Biochemist: The target is an ABM domain-containing protein from Actinomycetes: MRYLAQAIHYPKPEHRDDLIAAMGRMRAASAAVDGLEEIGGFEDADAGRLVAISVWSSLEAFQAGMAQLGAAIADVPFDEWERQKGSMQVFPQVA

The starting antibody Fv, numbered sequentially along each chain, is: VH: QVQLVQSGAEVKKPGASVKVSCKASGYNVSYYYINWMRQAPGQGLEWMGWIDFDDGETTYADKFQGRVTFTLDTSISTAYMELSRLRSDDTAVYYCARNQNWFLPGVLPYWGQGTLVTVSS VL: DVVMTQSPLSLPVTLGQPASISCRSSQSLSSYGSSAYLHWYLQKPGQSPQLLIYLVSNRASGVPDRFSGSGSGTDFTLKISRVEAEDVGVYYCMQALTLPYTFGQGTKLEIK

The predicted pose of the binder on its target:
Amino acid sequence: MRYLAQAIHYPKPEHRDDLIAAMGRMRAASAAVDGLEEIGGFEDADAGRLVAISVWSSLEAFQAGMAQLGAAIADVPFDEWERQKGSMQVFPQVA
Amino acid sequence: QVQLVQSGAEVKKPGASVKVSCKASGYNVSYYYINWMRQAPGQGLEWMGWIDFDDGETTYADKFQGRVTFTLDTSISTAYMELSRLRSDDTAVYYCARNQNWFLPGVLPYWGQGTLVTVSS
Amino acid sequence: DVVMTQSPLSLPVTLGQPASISCRSSQSLSSYGSSAYLHWYLQKPGQSPQLLIYLVSNRASGVPDRFSGSGSGTDFTLKISRVEAEDVGVYYCMQALTLPYTFGQGTKLEIK
């Protein structure tokens, strides 16, 4: 059963490009991650937020893979770069 | 600069309670957990649990469930660990530590200086 | 609870020589063939623990490249390619796959 992970980030204007670069590092690291089927970063410009999505072959793949991807951005100071705390949600595929 | 500063050493009698503070500075506390560990003299490290600084949600290791309480005072960016019904084998240095980020909750790069709690009759 | 077993518990080393510390878990810390939830800490004499290695092989900020980690499943190794005087202390492995998080017993590294 596939899972969608969605992360929402609210960058400070001066750190938007820094967060996009961090999303790029996660995407570059994704080539070595088993069970990751899709990954991308998207912008909701009207709301001033960034949306990261990833699609996983199983919940177990998601849990293991997020640690690998997390290592690529271990140095990212989300609390310094964001104007408000983001969120992450995980959903099973139903259709 | 991330800092975690703990309260001073305590001497307690069996059956009492102790409350150790951990004051955080240099970062936005609502993004991180505070983990609590202890280390008995000459022994290894033991994880006691954590508290989410954002919403106060706690997780306790089963061994301490019912005797330990983690709390926050967000106005002064301080976490507390209270251990009740103290026994002599609760004598230890107690540490607070902050996680790396939300992807790496079990990775602990920042530790307080430790608080010695001595339980003796 | 996951039991973490370190060996050796005492490790005397000559300055400039390599050191190797083993850590074994009572259940696999790997899932889906990726990095395991296994971290290493050093507690120098009189100090708080400090993070050395996270997710088996990633060095923490400021940790010299003479420290390296490897392993998978249940067997993990920390290596120091050339021991320096500042490396003295107790080394702990830690699993963070399941709660409660658990540490190994520690390996005391000393200069002989």

Structural biologist: All structures and binding effects here are computed, and would need experiments to confirm them.

Biochemist: The first trial is heavy-chain Y31K. The tyrosine lies against target F78, D79, E82 and K85, hydrogen-bonding to E82 and the Q84 and K85 backbone. Does lysine outperform it?

Structural biologist: No, predicted binding is on par, so the start remains the working design. The pose shifts, and lysine forms a salt bridge with target D79, which may offset losing the ring.

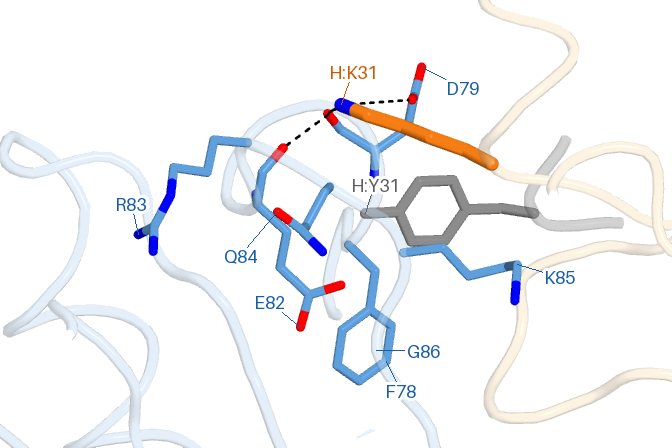
Heavy-chain Y31K near target F78, D79, E82 and K85, with the old side chain gray, the new orange and target residues blue. Each close-up shows one of several predicted models, with close polar atoms joined by dashes; the description keeps to bonds found in a majority of the models.

Biochemist: Heavy-chain D54 forms a salt bridge with target K85, and heavy-chain Q100 hydrogen-bonds to the target's A74 backbone. Does D54W/Q100Y strengthen or weaken binding?

Structural biologist: It is predicted to weaken it greatly, leaving no reliable pose. Losing the charge pair or adding bulky rings could be responsible; the swaps aren't separated.

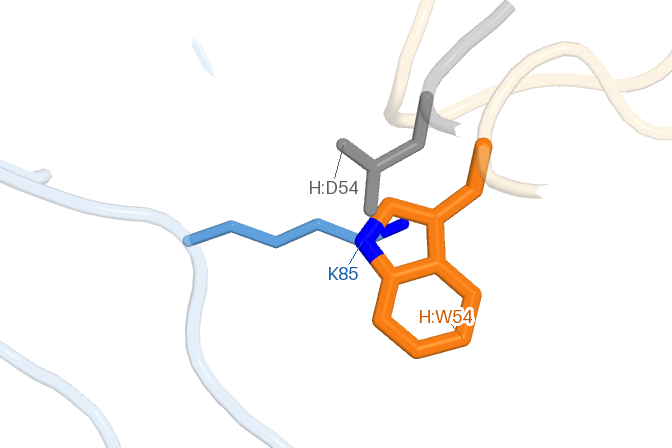
Heavy-chain D54W beside target K85.

Biochemist: Heavy-chain Y32 rests against target D79 and hydrogen-bonds to it. Does Y32R make the antibody less effective?

Structural biologist: Yes, far less by prediction, and its placement becomes uncertain. Arginine complements aspartate's charge, so the ring's shape probably matters here.

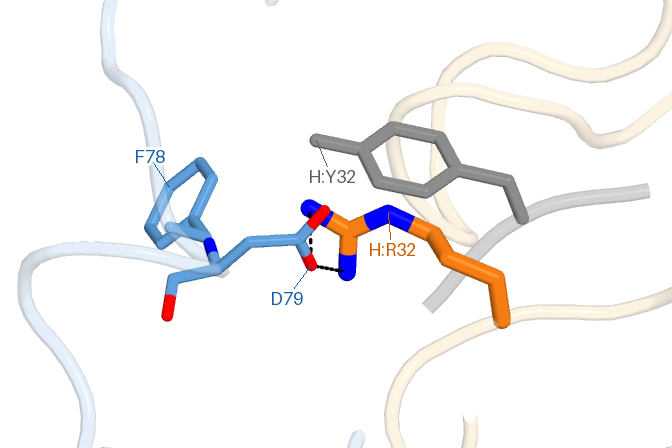
Heavy-chain Y32R with target F78 and D79.

Biochemist: Heavy-chain N28 touches target D79 and hydrogen-bonds to it through its own backbone. What is your best estimate for N28Y?

Structural biologist: It weakens binding, by this estimate. Tyrosine keeps both interactions, so the contacts don't explain the drop.

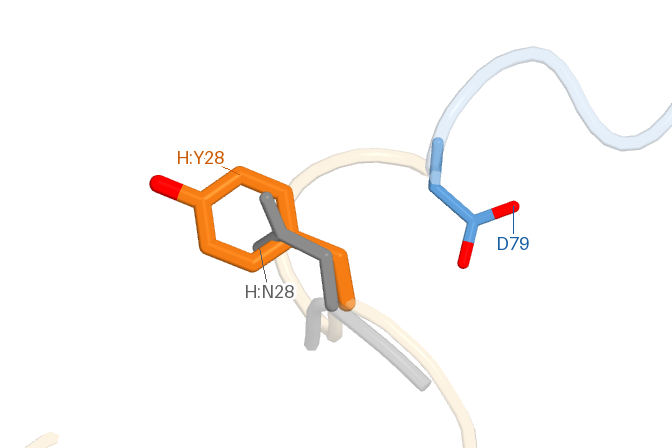
Heavy-chain N28Y beside target D79.

Biochemist: Heavy-chain L104 meets target G70 and A74, while light-chain S35 grazes target Q68. Is binding preserved, improved or reduced with L104I/S35R?

Structural biologist: Preserved, as modelled. Arginine settles against target Q68, but isoleucine reaches only G70, and heavy-chain F103 loses target M26. Gains and losses may cancel; neither swap is kept.

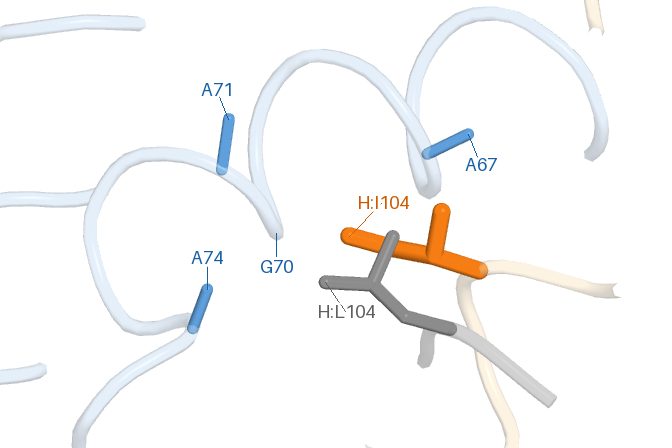
Heavy-chain L104I near target G70 and A74.

Biochemist: Light-chain S34 hydrogen-bonds to target Q68. Could S34T give a tighter hold?

Structural biologist: No, the predicted hold is similar, and serine stays. Threonine makes no lasting contact, while heavy-chain Q100 gains packing against target A74. The serine's bond seems dispensable.

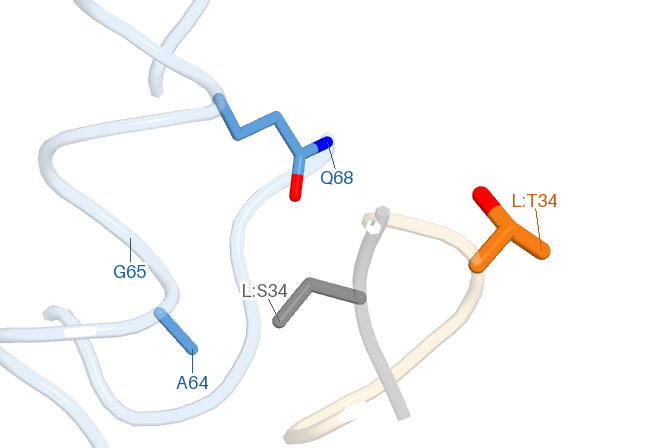
Light-chain S34T near target A64 and Q68.

Biochemist: Back to heavy-chain Y31, nestled against target F78, D79, E82 and K85. Would Y31I outperform the working design?

Structural biologist: No, it is predicted to fall far short, with no dependable pose. A short, branched hydrocarbon probably replaces neither tyrosine's reach nor its hydrogen bonds.

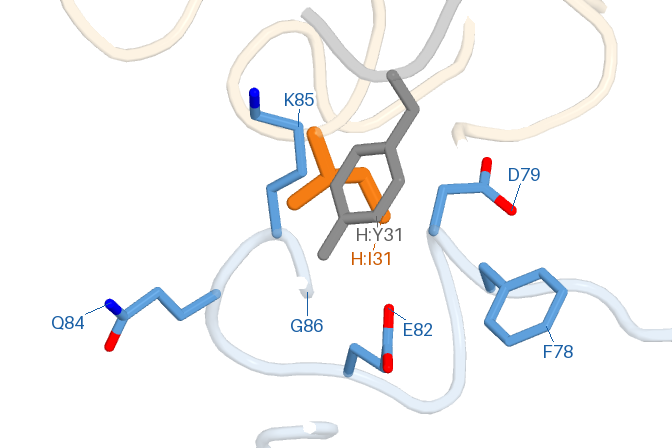
Heavy-chain Y31I with target F78, D79, E82 and K85.

Biochemist: And does heavy-chain Y31L, facing those same residues, strengthen or weaken binding?

Structural biologist: The prediction is weaker binding. Leucine touches target D79, Q84 and K85 without hydrogen-bonding. Neighbouring contacts rearrange much as with lysine, suggesting that lysine's polar interactions are what let it keep pace.

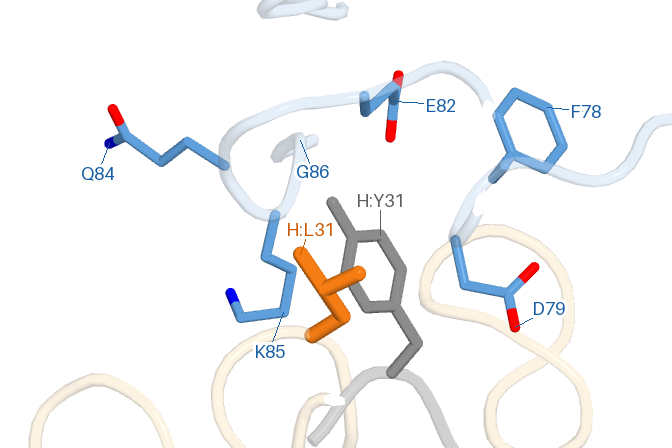
Heavy-chain Y31L with target D79, Q84 and K85.

Biochemist: Heavy-chain W102 contacts target H9, S87 and M88, and heavy-chain F103 sits among target M26, M66, G70, I73 and F78. Is W102M/F103Y less effective?

Structural biologist: No, it is predicted to be more effective, and becomes the working design. Methionine retains target H9 and M88, while tyrosine keeps most of the hydrophobic contacts and hydrogen-bonds to H9. Heavy-chain N101 also gains target F78 and the I73 backbone. Pairing a hydroxyl with histidine plausibly helps, though neither swap can take sole credit.

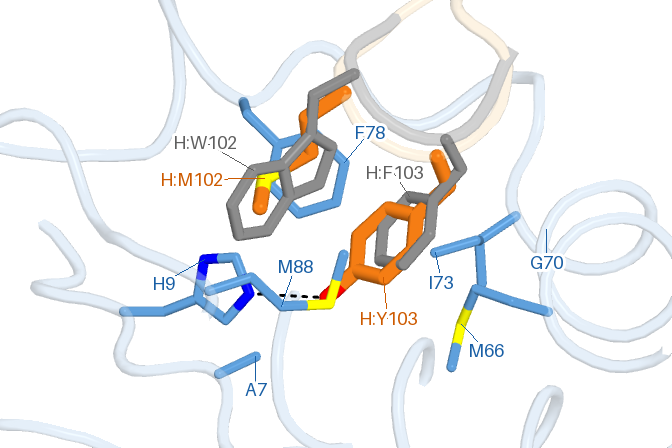
Heavy-chain W102M/F103Y among target H9, M66, I73, F78 and M88.

Biochemist: Heavy-chain Q100 bonds to the target's A74 backbone, and light-chain S35 skims target A64 and Q68. How do you estimate Q100G/S35K fares?

Structural biologist: It preserves binding, by this estimate, and isn't adopted. Glycine loses the bond, but lysine leans on target Q68, and heavy-chain N101 bonds to the target's V76 backbone, perhaps compensating.

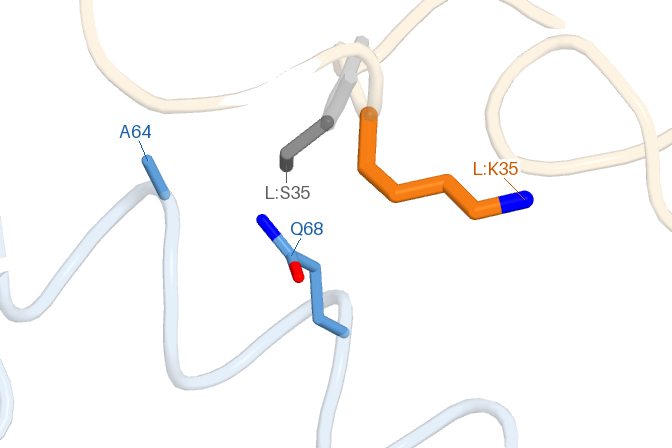
Light-chain S35K near target A64 and Q68.

Biochemist: Heavy-chain Y33 has no consistent contact with the target. Does Y33L preserve, improve or reduce binding?

Structural biologist: Predicted binding is preserved, so the working design stands. Leucine doesn't engage the target either, which probably explains the tolerance.

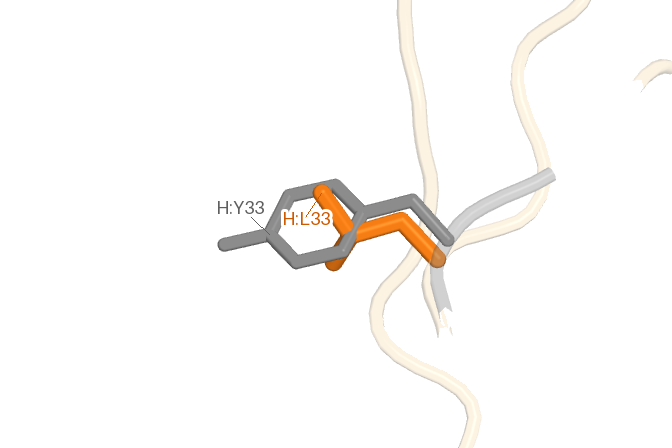
Heavy-chain Y33L, with no target residue close enough to draw.

Biochemist: Light-chain Y54, in the framework, touches target A74. Could Y54S tighten the hold?

Structural biologist: No, the modelled hold is similar, and tyrosine stays. Serine gives up that contact, so it apparently contributes little.

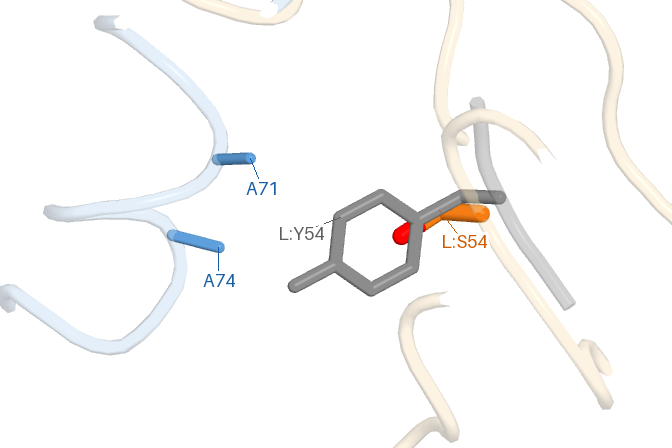
Light-chain Y54S near target A71 and A74.

Biochemist: Heavy-chain M102 now lies against target H9 and M88. Does M102E outperform the working design?

Structural biologist: Yes, it is predicted to, and is carried forward. Glutamate contacts target F78 and M88, but sits near negatively charged E82, and some light-chain contacts disappear. The contacts don't account for this gain.

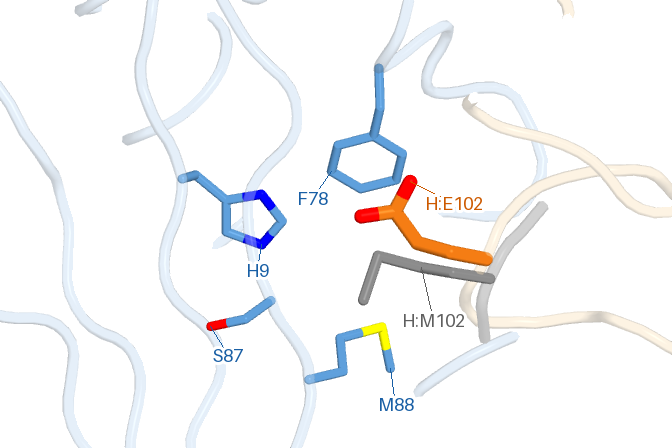
Heavy-chain M102E with target H9, F78 and M88.

Biochemist: Heavy-chain Y103 hydrogen-bonds to target H9, and light-chain Y37 to the backbone of target Q63 and A67. Does Y103F/Y37F strengthen or weaken binding?

Structural biologist: It is expected to weaken it, so both tyrosines stay. The rings still touch the target, but their hydrogen bonds vanish. That suggests at least one hydroxyl matters, without showing which.

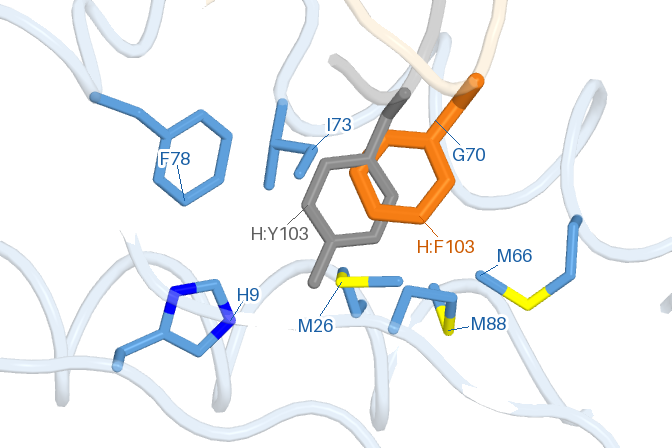
Heavy-chain Y103F among target H9, M66, I73 and F78.

Biochemist: Heavy-chain Y32 still touches and hydrogen-bonds to target D79. Does Y32R make this working design less effective?

Structural biologist: Yes, predicted binding falls sharply, again without a trustworthy pose. The changes in CDR-H3 apparently cannot cover for this tyrosine.

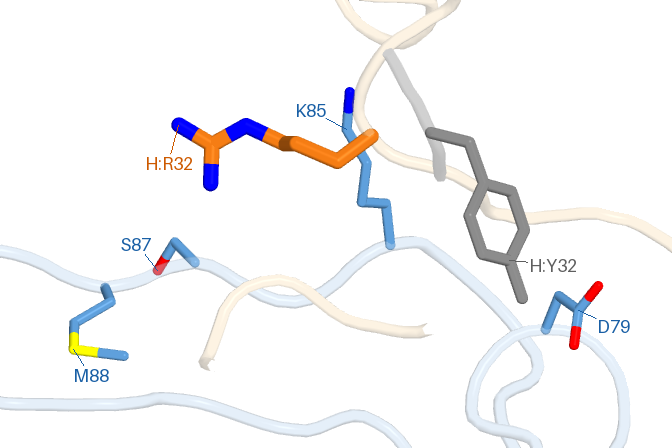
Heavy-chain Y32R with target D79, K85, S87 and M88.

Biochemist: Heavy-chain G106, in CDR-H3, has no stable partner on the target. What is your estimate for G106T?

Structural biologist: It strengthens binding, by this estimate, and joins the working design. Threonine has no such partner either. Light-chain Y32 gains target E60 and A64, and light-chain Y54 gains target A71, while other contacts are lost. An indirect effect on loop shape is possible.

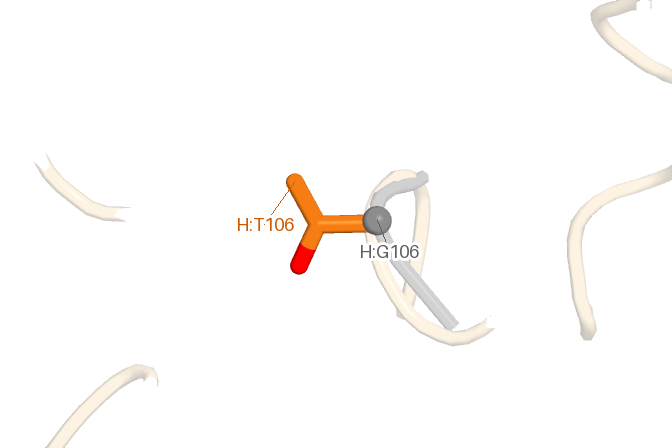
Heavy-chain G106T, with no target residue near enough to show.

Biochemist: Heavy-chain Y31 still engages target F78, D79, E82 and K85. Light-chain Y32 meets target D34, E60, A61 and A64 and hydrogen-bonds to S58. Is binding preserved, improved or reduced after Y31D/Y32K?

Structural biologist: Greatly reduced, by prediction, so neither is kept. Aspartate sits near the like charge of target E82, and lysine only brushes target D34. Repulsion and the loss of both rings may each contribute.

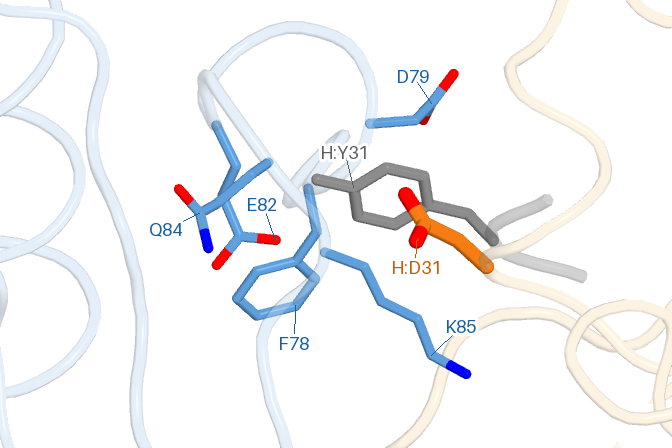
Heavy-chain Y31D near target D79, E82 and K85.

Biochemist: Which design ranks highest overall?

Structural biologist: The one with heavy-chain W102E/F103Y/G106T, predicted to bind far better than the start: VH: QVQLVQSGAEVKKPGASVKVSCKASGYNVSYYYINWMRQAPGQGLEWMGWIDFDDGETTYADKFQGRVTFTLDTSISTAYMELSRLRSDDTAVYYCARNQNEYLPTVLPYWGQGTLVTVSS VL: DVVMTQSPLSLPVTLGQPASISCRSSQSLSSYGSSAYLHWYLQKPGQSPQLLIYLVSNRASGVPDRFSGSGSGTDFTLKISRVEAEDVGVYYCMQALTLPYTFGQGTKLEIK

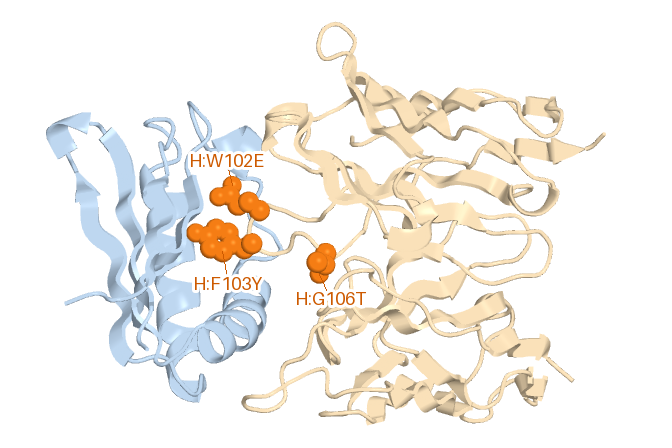
The final complex, with the target pale blue, the antibody pale orange and side chains that differ from the start as orange spheres.

Biochemist: What does this target want from a binder?

Structural biologist: The predictions favor tyrosines that combine packing with hydrogen bonds. Heavy-chain Y31 and Y32 cover the target's stretch from F78 to K85, with acidic heavy-chain D54 facing K85. Heavy-chain Y103 fills the hydrophobic pocket beside target H9, while light-chain Y32 and Y37 line the target helix around E60 to A67. Glutamate at heavy-chain 102 and threonine at 106 are also favored, for less certain reasons.

They disfavor branched hydrocarbons at heavy-chain 31, although lysine is tolerated, as well as arginine at heavy-chain 32 and tyrosine at 28. The paired swaps caution against bulky rings at heavy-chain 54 and 100, stripping the hydroxyls from heavy-chain 103 and light-chain 37, or combining an acid at heavy-chain 31 with lysine at light-chain 32.